# Designing a minibinder against CrmE

The target was CrmE, a TNF-receptor-like protein from Oryzopoxvirus, and the starting binder was a 68-residue miniprotein. All structures and outcomes described here were computed, and none was measured in the laboratory.

Target sequence: MYKYSNYILYLLILVTVARSSDSKCGVSEYYNKEHDICCRLCPAGSYAEQLCTKDNDTVCNQCPPNTFLSIPNYISSCLSCRGKCINDHVEDKPCTATSNRICKCKENKTCVLKTYDNSCRVCI

Starting binder sequence: DAEEKLKSKIKQFKKDIILHPIKVRKALNMPLSKEDQIKLLSDINENAYDKLMEVKDALQEYIESLQQ

Predicted complex (target, then binder):
Amino acid sequence: MYKYSNYILYLLILVTVARSSDSKCGVSEYYNKEHDICCRLCPAGSYAEQLCTKDNDTVCNQCPPNTFLSIPNYISSCLSCRGKCINDHVEDKPCTATSNRICKCKENKTCVLKTYDNSCRVCI
Amino acid sequence: DAEEKLKSKIKQFKKDIILHPIKVRKALNMPLSKEDQIKLLSDINENAYDKLMEVKDALQEYIESLQQ
């Protein structure tokens, strides 16, 4: 029947469009172009020492001391934490594998300039 | 001493700045939630800024040491 032929063609078009509109990889994954595969990201607090292959998942290692990554990723090295809190600053939050160091002002000092993550840059 | 502190801060900045564009490129290519992408890109941006400011402060300290 002619109606069935048009219906089948329409369904094939919809399936093709749906496939072409999908991303290559799902949430919490990355596309490894070299091997044409999707792979899972390393968890927060770790970095990708080696990208995935057809036979092996991403090799993840914990961020070294004084470095961090706060979200799942496939980045090849961690970010260095902010330096130690000195002079008029004291540590509010420590550097951990998942979080940057946060400094605040000593008692009797007032913070006049903050970073986006609320570390104090200038105390007076 | 102030000179050694300055050299140390310059060394750390050089290490971080070489990797900065690579980390940004990878962050842009990840299928992250809006919240996670903002967090990651902000951390990368703040890392570069913080390390440069540490060099600036150490340089000022060294300059002051020469004026003594």

The site consisted mostly of target loops. It offered nonpolar surface at L41, F68, I71, Y74, I75 and L79, hydrogen-bonding groups at S70, S77 and Y116, and positive charge at R82 and R121. The binder met it with its first helix, a connecting loop and its second helix. Each trial altered the working design, the best one found up to that point, and was compared with it.

## Trial 1: M to I at position 30

Binder M30, in the loop, lay against target L41, N73 and Y74. Replacing it with isoleucine gave a variant that outperformed the starting design in silico and became the working design. I30 touched the same residues, so the contacts did not explain the gain, although a stiffer, branched side chain may have steadied the loop.

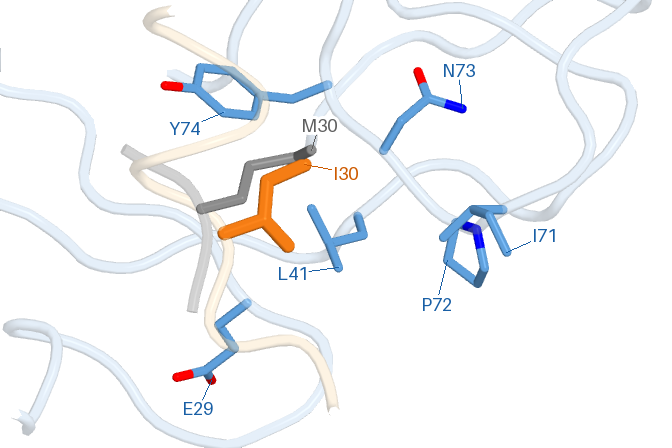
M to I at position 30 near target L41, N73 and Y74, with the old side chain gray, the new one orange and target residues blue. Throughout, dashed lines are the polar contacts of just the one model drawn; the discussion ignores those that don't recur across predictions.

## Trial 2: P to G at position 31

Binder P31, also in the loop, rested on target S23. With glycine there, the variant matched the working design in silico and was not kept. Glycine has the backbone NH that proline lacks, and G31 formed backbone hydrogen bonds with target S28 and E29. Losses elsewhere, including the bond from binder K23 to target S77, may have offset them.

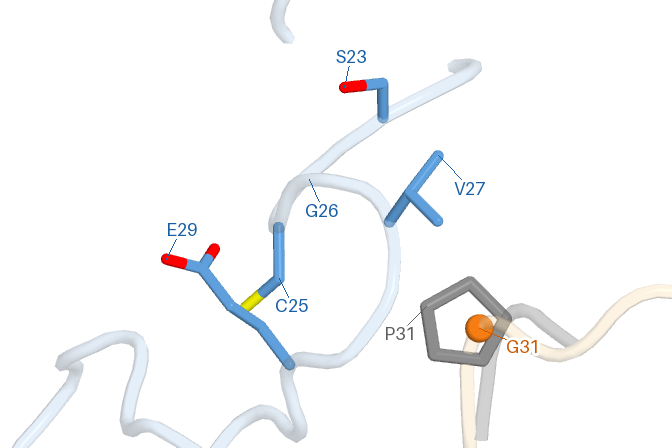
P to G at position 31, with target S23, G26, V27 and E29.

## Trial 3: D to E at position 43

In the second helix, binder D43 touched target F68 and hydrogen-bonded to S70 and Y116, close to the like charge of D117. Lengthening it to glutamate made no appreciable difference in silico, and aspartate stayed. E43 kept the bond to S70 but only packed against Y116, suggesting that the bond to the tyrosine was dispensable.

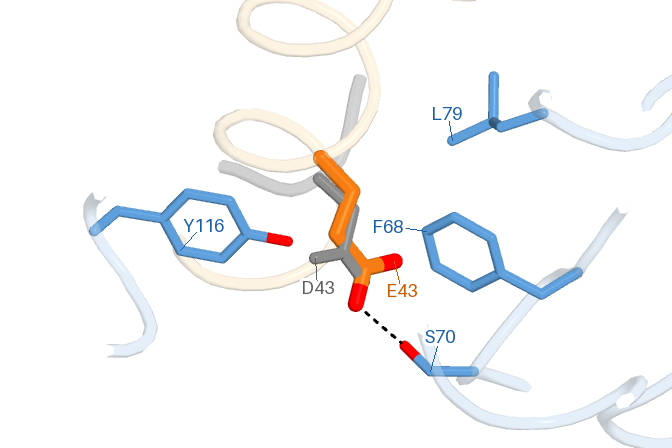
D to E at position 43, with target F68, S70 and Y116.

## Trial 4: K to Q at position 26

Binder K26, in the first helix, lay along target Y74 and I75. The glutamine variant performed on a par with the working design in silico and was set aside. Q26 covered the same residues, so packing probably mattered more here than positive charge.

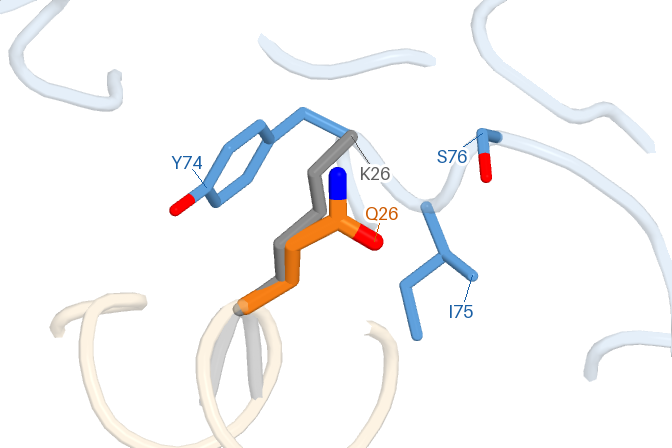
K to Q at position 26, with target Y74, I75 and S76.

## Trial 5: K to H at position 51

Binder K51, in the second helix, touched target S80 and hydrogen-bonded to the backbone of C81. Histidine in its place underperformed in silico and was dropped. H51 still met S80 but lost the hydrogen bond. Its short, mostly uncharged ring may have been a poor substitute for a long, flexible cation.

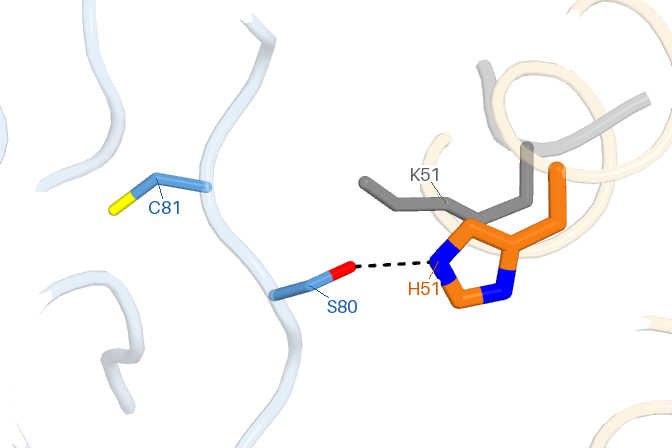
K to H at position 51, with target S80 and C81.

## Trial 6: K to R at position 51

The same lysine, with its contacts to target S80 and C81, was next replaced by arginine. This variant drew level with the working design in silico, and lysine remained. R51 only grazed target residues S80 to G83. Because it too lacked the C81 bond, that loss alone could not explain the histidine result; length or charge seemed more relevant.

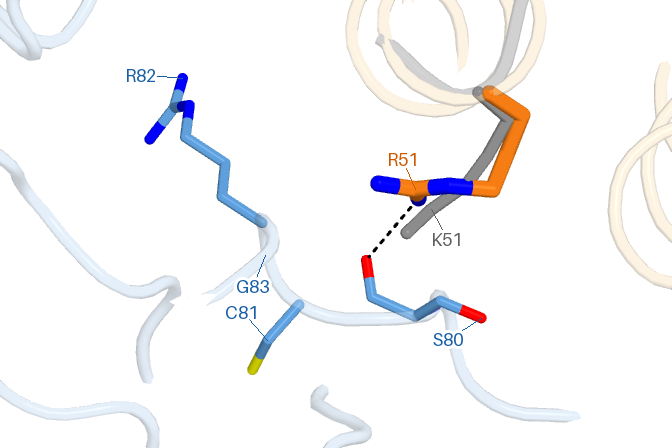
K to R at position 51 beside target S80 to G83, with the old binder laid onto the new pose.

## Trial 7: K to R at position 23

From the first helix, binder K23 packed against target I75 and L79 and hydrogen-bonded to S77. Arginine outperformed it in silico and was carried forward. R23 preserved those contacts and also bonded to the backbone of target C78. Its guanidinium group can donate hydrogen bonds in several directions, which probably suited this loop. The gain came despite the loss of a salt bridge between binder D50 and target R82.

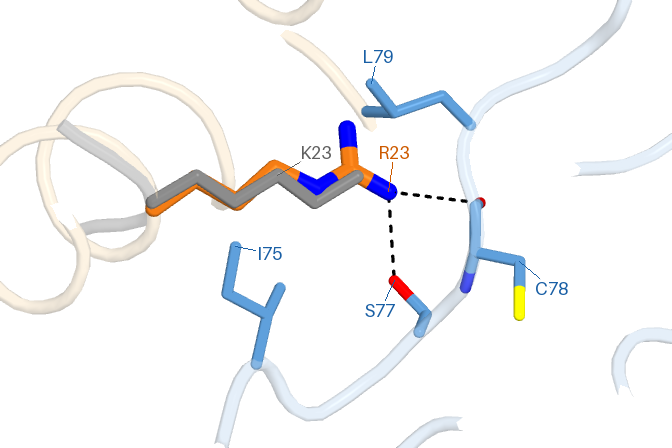
K to R at position 23, with target I75, S77, C78 and L79.

## Trial 8: D to L at position 43

Binder D43 still touched target F68 and bonded to S70 and Y116 near D117. When leucine replaced it, the variant underperformed in silico and was discarded. L43 retained the F68 contact and removed the like charge, but its side chain could not hydrogen-bond. Since glutamate had been tolerated, a polar partner for target S70 was probably the main thing missing.

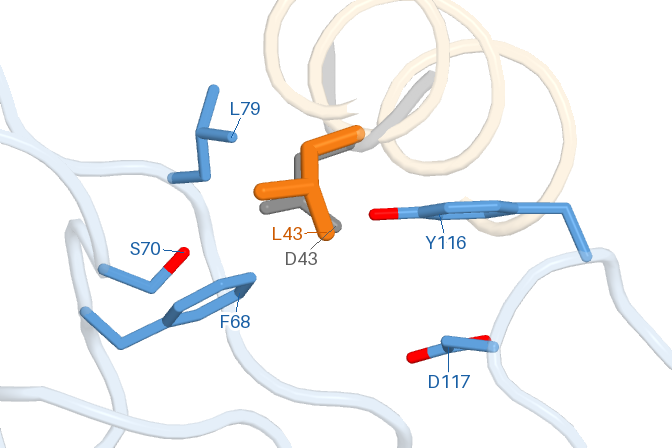
D to L at position 43, with target F68, S70, Y116 and D117.

## Trial 9: L to F at position 19 and I to V at position 44

Binder L19, in the first helix, brushed target S77, while I44, in the second, packed against L79. Together, the replacements underperformed in silico, and neither was kept. F19 found no lasting target contact, and the smaller V44 still touched L79. Poorer packing at either position was plausible, but the two effects could not be separated.

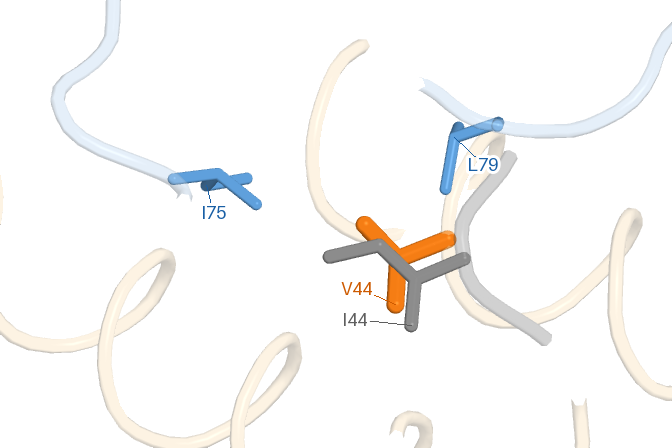
I to V at position 44, with target I75 and L79.

## Trial 10: E to T at position 46

Binder E46, in the second helix, formed salt bridges with target R82 and R121 and lay against T115 and Y116. Threonine left performance essentially unchanged in silico and was not adopted. T46 kept the packing on T115 and Y116 but lost the salt bridges. Binder D50 regained its bridge to target R82, which may have compensated.

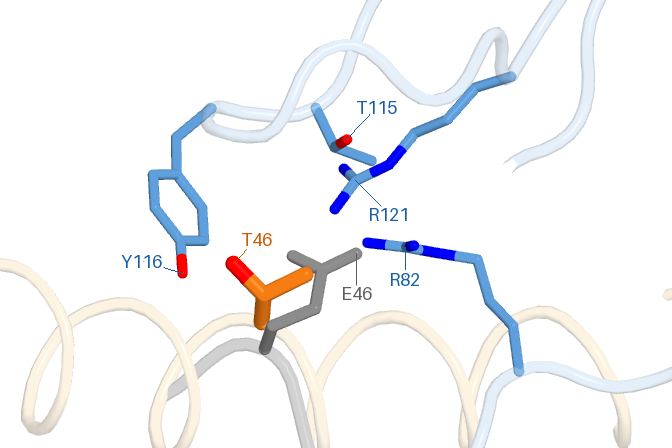
E to T at position 46, with target R82, T115, Y116 and R121.

## Trial 11: P to G at position 31 and L to G at position 40

Binder P31 now only skimmed target S23, G26 and E29, while L40, in the second helix, packed against I71 and I75. The double glycine variant outperformed the working design in silico and took its place.

G31 made a backbone hydrogen bond with target S28, and G40 scarcely reached I71. The loop's contacts were rearranged: binder N29 bonded to the backbone of target E29, and binder L32 took up target L41 as I30 left its former partners. Removing the bulk at position 40 may have let the loop settle differently. However, that replacement was never tried alone, and glycine at 31 had been neutral in an earlier design, so the gain belonged to the pair.

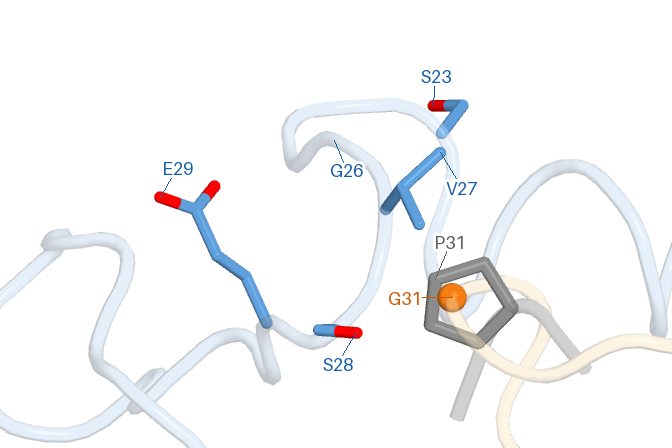
P to G at position 31, with target S23, G26, V27, S28 and E29.

## Trial 12: L to F at position 32

Binder L32 now sat against target L41 and P72. Phenylalanine underperformed in silico, so leucine was retained. The pose shifted, F32 moved to target S23, and the loop lost its hydrogen bonds to the backbone of target S28 and E29. The rigid ring was probably too bulky for the space leucine had filled.

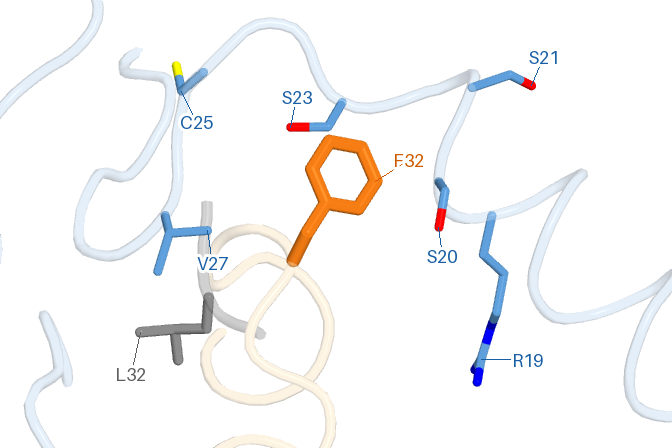
L to F at position 32 near target S21, S23 and C25, with the old binder laid onto the new pose.

## Trial 13: N to I at position 47

Binder N47, in the second helix, touched target L79. The isoleucine variant underperformed by a wide margin in silico and was rejected. No reliable pose emerged, leaving the cause uncertain. In the starting design, N47 had bonded to the backbone of target S80, so a branched, nonpolar side chain may have fitted badly beside that polar group.

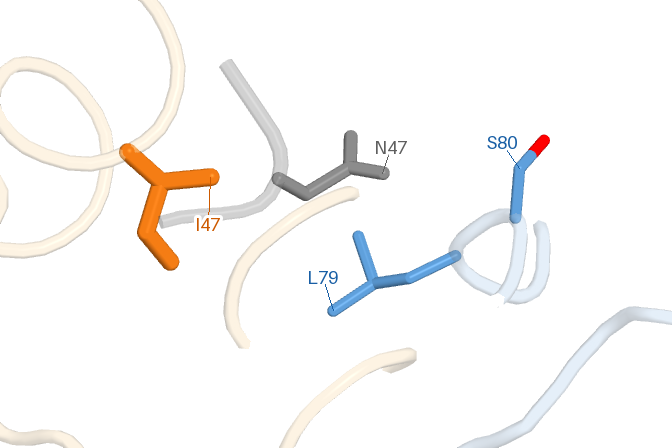
N to I at position 47 near target L79 and S80, with the variant laid onto the earlier design's pose.

## Trial 14: N to M at position 29 and D to S at position 36

Binder N29, in the loop, hydrogen-bonded to the backbone of target E29, and D36, in the second helix, touched I71. In silico, the combined replacements underperformed severely, and both were dropped. The binder could not be placed with confidence. Methionine could not reproduce the amide's hydrogen bonding, but the change at position 36 might equally have been responsible.

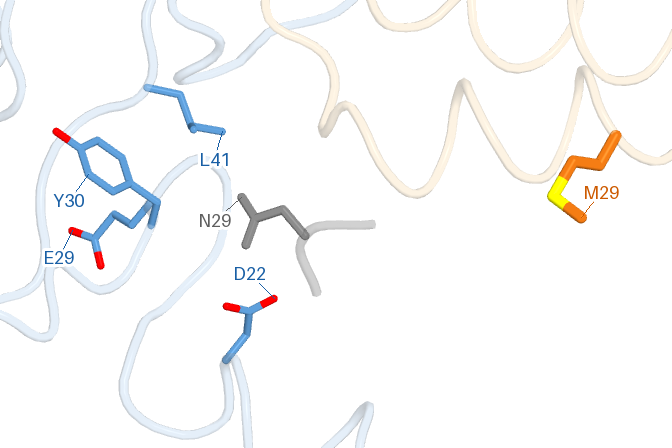
N to M at position 29 near target D22, E29, Y30 and L41, with the variant laid onto the earlier design's pose.

## Trial 15: E to A at position 46

Binder E46 now lay against target T115 and Y116 and bonded to the backbone of Y116. Alanine performed about equally well in silico, leaving the working design unchanged. The pose shifted, and A46 touched target D117. Together with the threonine result, this suggested that position 46 did not need an acid.

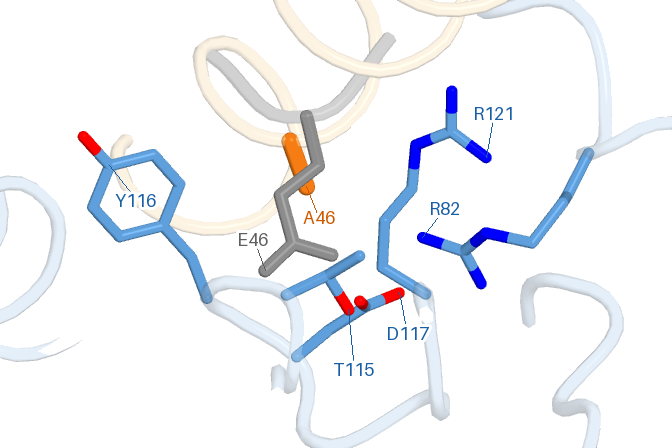
E to A at position 46, with target R82, T115, Y116, D117 and R121.

## Trial 16: L to K at position 32

Binder L32, packed against target L41 and P72, was replaced by lysine. The variant greatly underperformed in silico and was not kept. It yielded no dependable pose, but placing a charge against this nonpolar patch was probably costly.

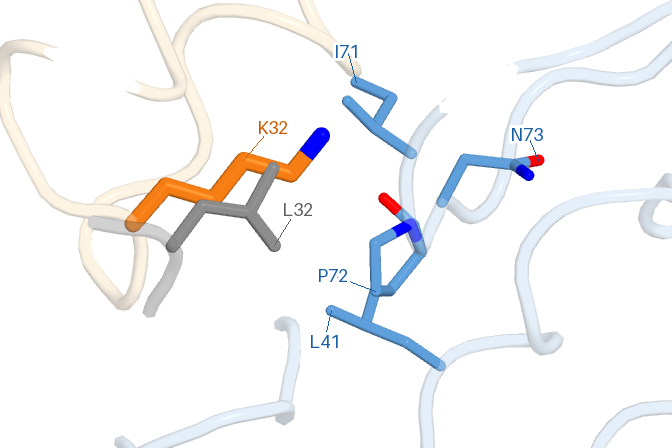
L to K at position 32 near target L41, I71 and P72, with the variant laid onto the earlier design's pose.

## The final design

The best design came from trial 11 and carried R23, I30, G31 and G40. It far outperformed the starting binder in silico, and its interface was predicted with confidence.

Final binder sequence: DAEEKLKSKIKQFKKDIILHPIRVRKALNIGLSKEDQIKGLSDINENAYDKLMEVKDALQEYIESLQQ

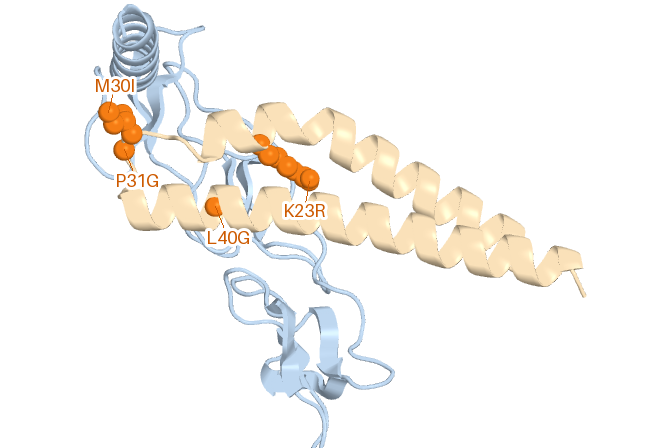
The final complex, with the target pale blue, the binder pale orange and the side chains that differ from the start as orange spheres.

## What the target wants from a binder

The predictions favored arginine at binder position 23, bonding to target S77 and C78, and a hydrogen-bonding acid at 43, facing target S70. In the binder loop, they favored isoleucine over methionine at 30 and a medium-sized aliphatic side chain at 32, against target L41 and P72. Glycines at 31 and 40 were favored as a pair, with the loop bonding to the target backbone at S28 and E29. Asparagine was preferred at binder position 47, beside target L79, and a long, basic side chain at 51. Binder D50 paired with target R82 and R121 but was never varied, while positions 26 and 46 tolerated the replacements tried.

The predictions disfavored aromatic bulk or positive charge at binder position 32, leucine at 43, isoleucine at 47 and histidine at 51. They also disfavored F19 with V44 and M29 with S36, although only as pairs.